# Fitting a minibinder to a Pseudoalteromonas CIA30 protein

The surface this binder covers consists mostly of loops, where arginines and aspartates lie beside a patch of nonpolar and aromatic side chains. It belongs to the NADH:ubiquinone oxidoreductase intermediate-associated protein 30 (CIA30) domain-containing protein of Pseudoalteromonas.

Target sequence: MTKQQRSLCSALLLAAAPSYGIDLAKLEWSVVNDTVMGGRSGSTIRLVDNIVTFSGELTLANNGGFASVRAPYSMSNSAPNKLYLSVMGDGKLYQLRLRVDQYLDGPAFVYQFQTKANQQQTFTLSPHDFSLQYRGRMIESRYQLQFSDVRALGFLISAKQAGEFKLAIHELLMMNAT

Starting minibinder, 65 residues: DAVMNFLISLLKDDNGNLLSVEEAIEAFKKHRKTFKRLFGLKISDRSDEEIEKILAIVKKYIESQ

Predicted starting complex, target first:
């Protein structure tokens, strides 16, 4: 597809439903890596060429192997039924994580996504695409996720993917689609 | 067993390292309402003291394996 064809496809998709962009650059990000249990992974989230970018180095040293960034963000006012995630990754596997309480260290609803190096990818997500986890364990949920209950969001890399990583997060939109 | 998996999740970190009972009970107290809402387990209705005793028993079991 040419550059103009891709732009037209994106414009048509966005015109189909009301949406709100989350201003990711303004969130109060906390970096939470395996250093909290003696690991040596590092990460940051910052603007790179005006795009919020999650990057760093994952190591497996000292029984480590994850890096994450987390921020409070309430979806209660927007009450979306879909999320639209647009990223450019490096070929590694990442997670979008959503929390329904005020704490950044509790259970999370997880969507794991495979990136393709240097390709912009989009994901349209429903609550049922997320699986409940706590401390790396999948737990059967009695609760049906509603995005209006979200109070924090984050990104994570793990799965023994040692080395440098980079995920450019172009957009995270809250949508009400039919 | 959903109850046992929940108790183990309080006693192990993301990488499977065993935590202290003190760390586990602090996590339970912090997230009690969320755990009840999301997991729907009756054990979430027990007192902090009862949960701490149960966690100590489960930790000893894990250590004996």

The binder's first helix and following loop lie against target Y134, R135 and R137. Its second helix meets target D101 and D105 and the patch around P107, L132 and I139.

All structures and binding changes here are computed predictions, not laboratory measurements. Each trial makes replacements in the parent, the best design so far, and is compared with it.

## The target's arginine loop

Trial 1 makes S9A/D14E. Binder S9 rests against target Y134 and hydrogen-bonds through its backbone to target R135, which binder D14 also touches. The pair is predicted to boost binding and enters the parent. A9 keeps the backbone bond and meets target R137, while E14 reaches target F66 and forms a salt bridge with R97. Glutamate's extra methylene plausibly supplies the reach, though neither replacement is tested alone.

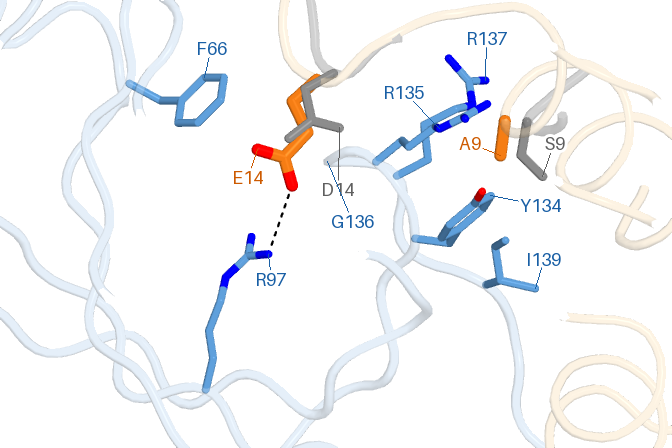
S9A and D14E near target F66, R97, R135 and R137, with old side chains gray, new ones orange and target residues blue. Throughout, dashed lines are the polar contacts of just the one model drawn; the discussion ignores those that don't recur across predictions.

Trial 2 tries A9V/A27Q. Binder A9 contacts target R135 and R137, and A27 only grazes Y134 and R135. Predicted binding is reduced. V9 leans on target Y134, and Q27 hydrogen-bonds to target D105 and Y134, but binder N5 and I8 lose target R137. The larger side chains may shift the first helix, costing more than the new bonds return.

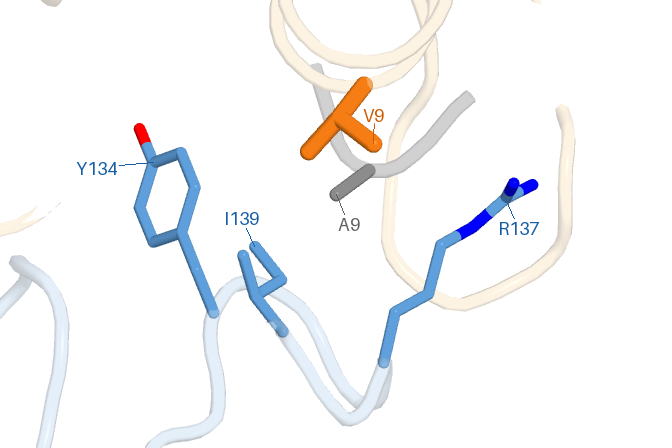
A9V beside target Y134, R137 and I139.

## Along the second helix

Trial 3 introduces K30I/F35A. Binder K30 lies against target Y103 and pairs with D105, while F35 covers target P107 and Y134. The change is predicted to be severely damaging. I30 still touches Y103 but cannot form the salt bridge, and A35 has no lasting contact. Either lost charge pairing or lost aromatic packing could be responsible.

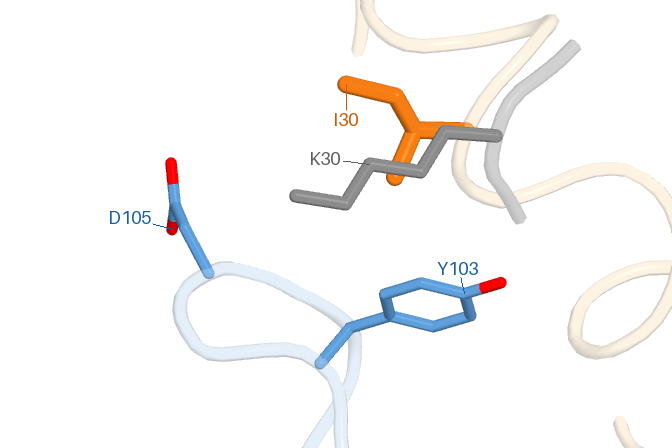
K30I beside target Y103 and D105.

Trial 4 makes K30R/F39E, replacing that same lysine and a phenylalanine seated on target P107, L132 and I139. It is predicted to diminish binding. R30 preserves the salt bridge but leaves target Y103, and E39 retains only I139. A likely cost is stripping water from a carboxylate to place it against nonpolar side chains.

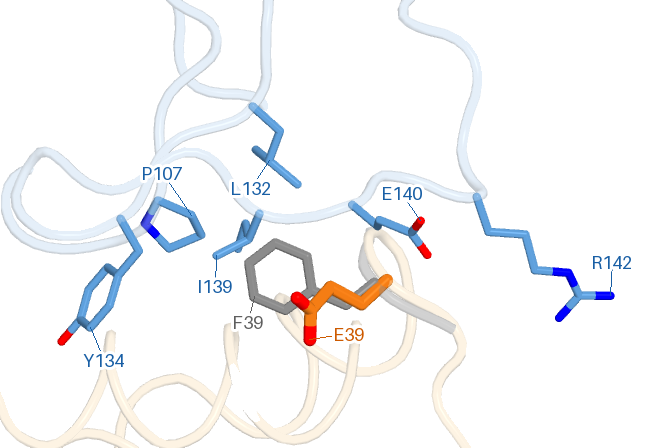
F39E near target P107, L132 and I139.

Trial 5 tests V3T/K33P, at two binder positions without a persistent target contact. Predicted binding is improved, and both replacements join the parent. Neither new residue engages the target. Elsewhere, binder A9 gains contact with target Y134 and binder L38 loses a backbone bond to target R142. These contacts do not explain the gain; an effect on helix shape is one possibility.

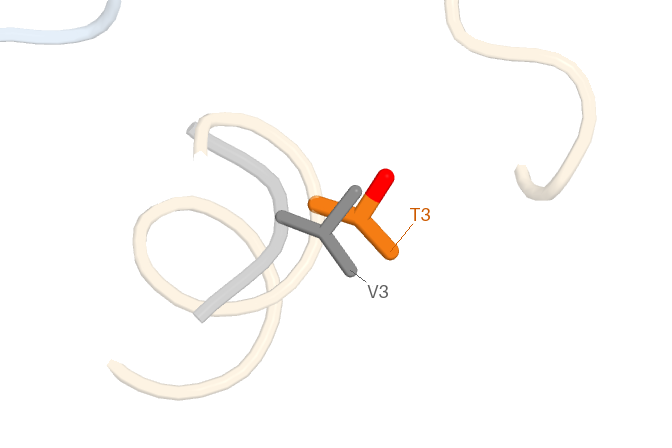
V3T, with no target residue near enough to draw.

## The first helix, its loop and the rim

Trial 6 makes L10I/A27I. The backbone of binder L10 bonds to target R135, and A27 sits at the fringe of target Y134 and R135. The pair is predicted to destabilize the complex greatly. Both isoleucines keep those contacts, yet binder N5 and I8 lose target R137, and A9 loses its backbone bond. Branching close to the backbone may disturb how the helices fit together.

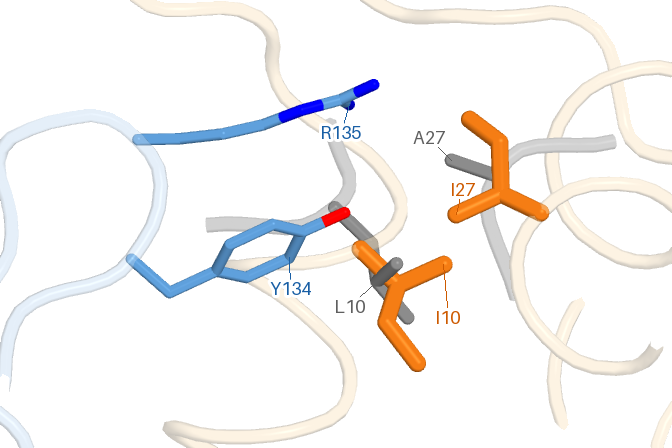
L10I and A27I near target Y134 and R135.

Trial 7 introduces I8W/E14Y. Binder I8 touches target R137, while E14 pairs with target R97 and touches R135. The result is predicted to be neutral, so the parent stays. W8 still meets R137. Y14 gives up the salt bridge, lies against target F66, R135, G136 and L156, and hydrogen-bonds to Q95 and S158. The wider footprint may simply offset the lost charge pair.

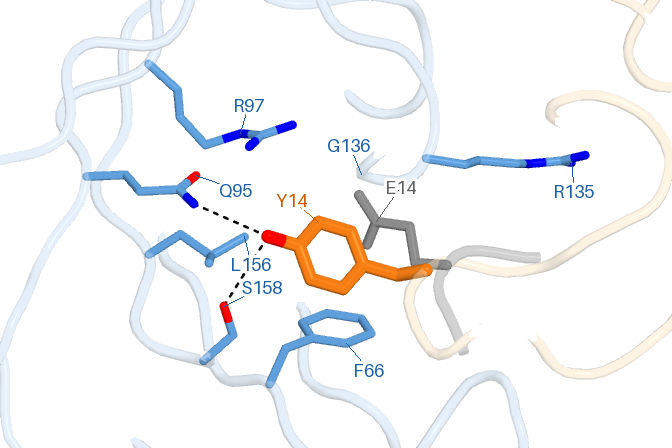
E14Y among target F66, Q95, R97, R135, L156 and S158.

Trial 8 makes K12N alone, at a loop lysine that just brushes target R135. Predicted binding is essentially unchanged. N12 only skims target R135 and R137, as suits a peripheral position. Binder N5 loses its bond to R137, which suggests that this bond is dispensable.

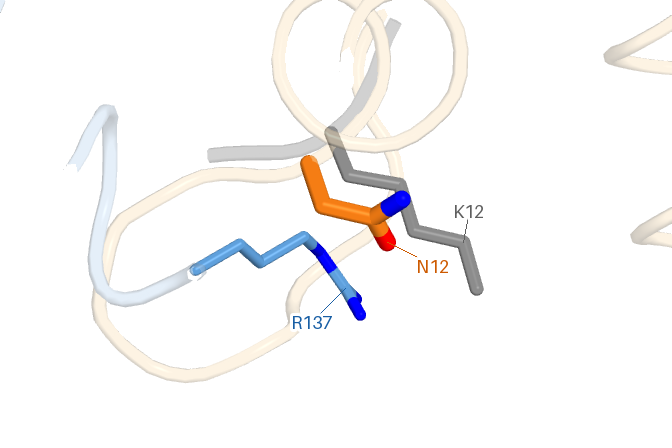
K12N near target R137.

Trial 9 tries A2P/R37K. Binder A2 grazes target I139 and E140, and binder R37 forms a salt bridge with target D149. The pair is predicted to be tolerated, with no gain, and is not kept. P2 has no stable contact, and K37 trades the bridge for contact with target Y143, perhaps an even exchange.

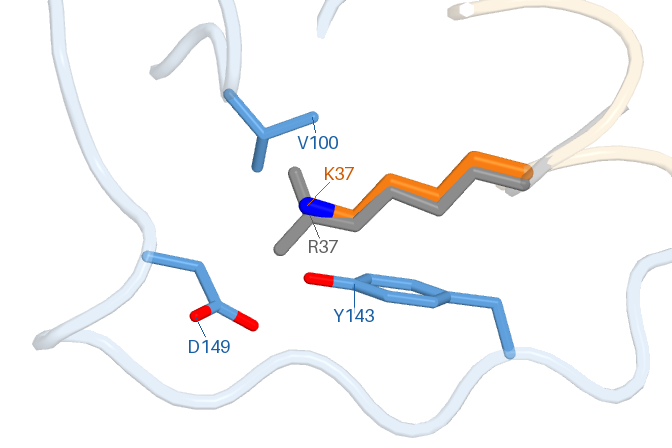
R37K near target V100, Y143 and D149.

Trial 10 makes A9W/L19W. Binder A9 sits against target Y134 and bonds to R135, which binder L19 scarcely reaches. Predicted binding is sharply reduced. W9 contacts target Y134 and I139, and W19 contacts R135, but position 9 loses its backbone bond and binder I8 leaves target R137. Together with trial 2, this suggests that position 9 has little room, although W19 may share the blame.

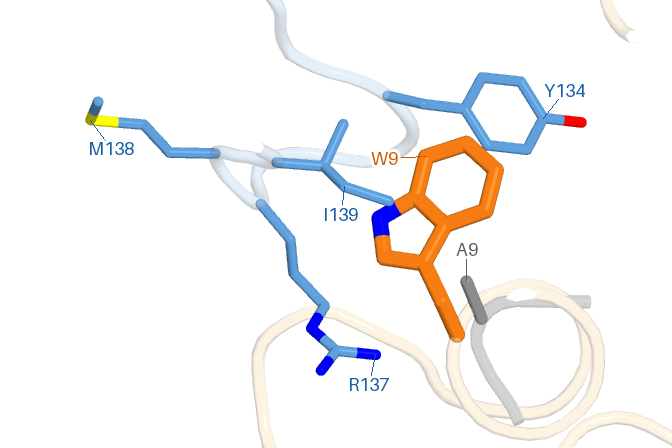
A9W near target Y134, R137 and I139, with the old binder overlaid on the new pose.

## The nonpolar patch and its neighbors

Trial 11 tests K12R/F39L. Binder K12 lightly touches target R135, and F39 spans target P107, L132 and I139. The change is predicted to be neutral, and the parent stands. R12 remains peripheral, L39 keeps only I139, and binder A9 loses its backbone bond. Gains elsewhere may compensate, including a restored bond between binder L38 and target R142.

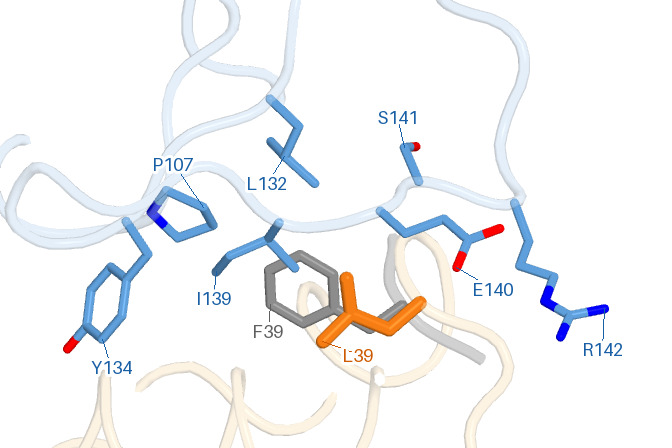
F39L near target P107, L132 and I139.

Trial 12 makes I8Y/L19D, where binder I8 rests on target R137 and L19 grazes target R135. Predicted binding is about the same, and neither replacement is kept. Y8 holds the R137 contact, and D19 forms a salt bridge with R135. A charge pair at the rim may earn little because water competes for both partners.

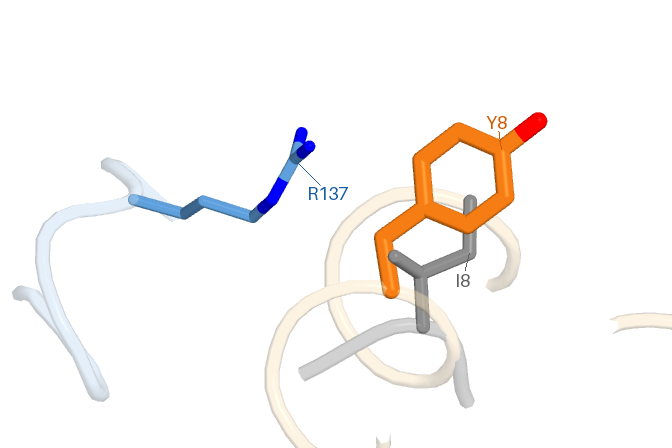
I8Y beside target R137.

Trial 13 introduces L10W/F39I. Binder L10 supplies a backbone bond to target R135, and F39 covers target P107, L132 and I139. The pair is predicted to be highly deleterious. W10 meets target Y134, I39 keeps only I139, and positions 9 and 10 both lose their bonds to R135. Since leucine at 39 sheds the same patch contacts without a net penalty, W10 is the likelier cause, though isoleucine's shape could also matter.

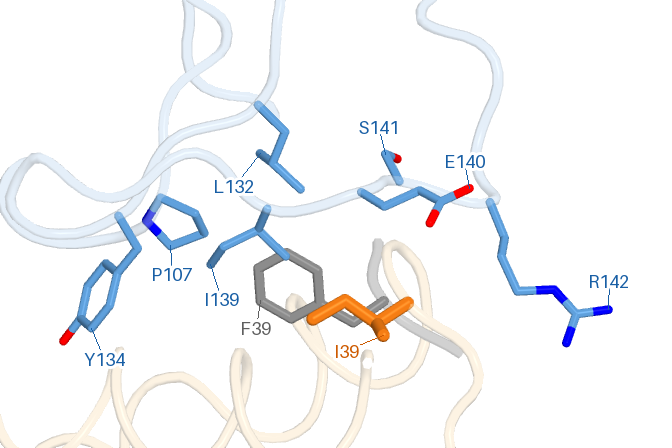
F39I near target P107, L132 and I139.

Trial 14 makes F39Y alone, adding a hydroxyl to the ring that lies on target P107, L132 and I139. It is predicted to stabilize the complex and joins the parent. Y39 keeps L132 and I139 and exchanges P107 for target S141. No new hydrogen bond appears, so the likely benefit is a better fit where the nonpolar patch meets a polar edge.

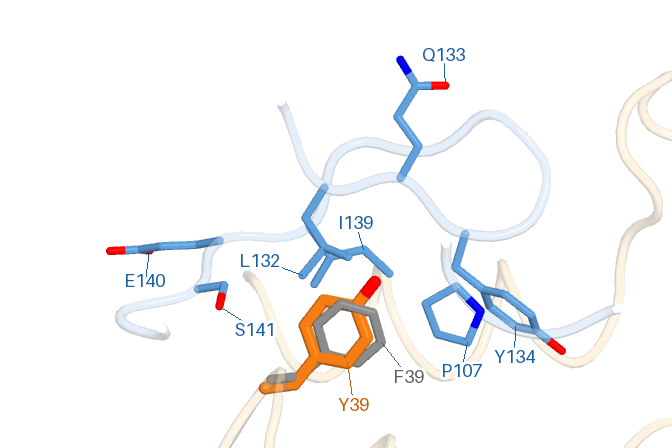
F39Y among target P107, L132, I139 and S141.

Trial 15 tries L11D/F35Y. Binder L11 hardly reaches target R135, while F35 rests on target P107 and Y134. This is predicted to diminish binding greatly. Y35 keeps both contacts and adds a hydrogen bond to Y134, but D11 has no lasting target partner and binder A9 loses its backbone bond. Aspartate may unsettle the end of the first helix, or the added hydroxyl may crowd the interface.

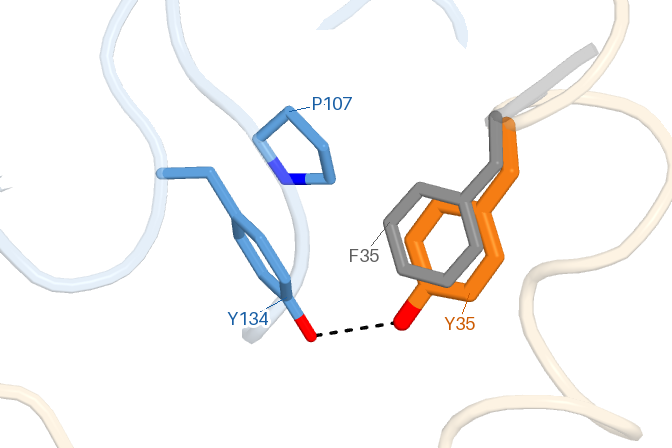
F35Y beside target P107 and Y134.

Trial 16 makes T34N/L38M. Binder T34 touches and hydrogen-bonds to target D101, and L38 nestles among target V100, P107, F109, L132 and Y143. The pair is predicted to be very damaging. N34 keeps the bond but loses the packing. M38 gains backbone bonds to target R142 and Y143 yet loses V100 and F109, and binder Y39 leaves target S141. Leucine's forked tip probably fills this pocket better, though the two effects cannot be separated.

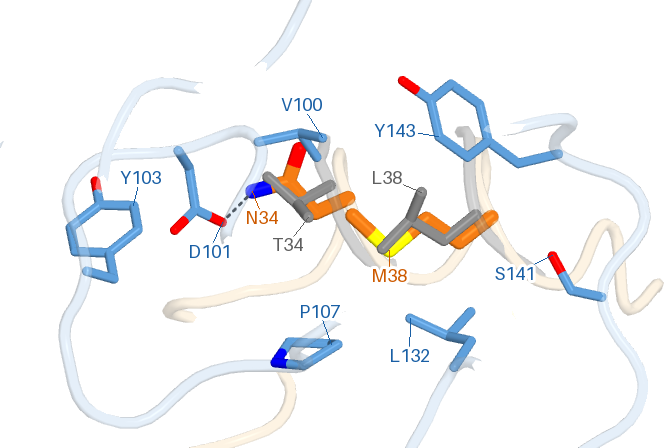
T34N and L38M near target V100, D101, P107, L132 and Y143.

## The whole interface

The best design is the parent from trial 14. It carries V3T/S9A/D14E/K33P/F39Y and is predicted to bind far better than the starting design.

Final sequence: DATMNFLIALLKDENGNLLSVEEAIEAFKKHRPTFKRLYGLKISDRSDEEIEKILAIVKKYIESQ

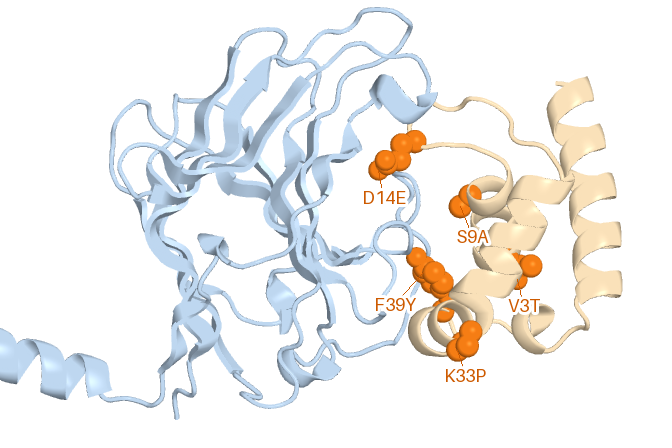
The final complex, with the target pale blue, the binder pale orange and the side chains that differ from the start as orange spheres.

At the target's arginine loop, the predictions favor a first helix that lies close enough for the backbone of binder positions 9 and 10 to bond to R135, with a small alanine at 9 and leucines at 10 and 11. Glutamate at 14 reaches target R97, although tyrosine appears to be a workable alternative.

Along the second helix, they favor keeping binder K30 and H31 against target D105, and T34 against target D101. The nonpolar patch is best served by phenylalanine at binder 35, leucine at 38 and tyrosine at 39. Binder T3 and P33 help as a pair for reasons that remain unclear, while positions 2, 8, 12 and 37 accept the alternatives tried.

Largely on the evidence of paired replacements, the predictions advise against added bulk or branching at binder 9, 10 and 27, acidic residues at 11 or 39, and reduced packing at 34, 35 and 38. Extra hydrogen bonds or salt bridges do not reliably improve predicted binding, especially when existing contacts are lost in making them.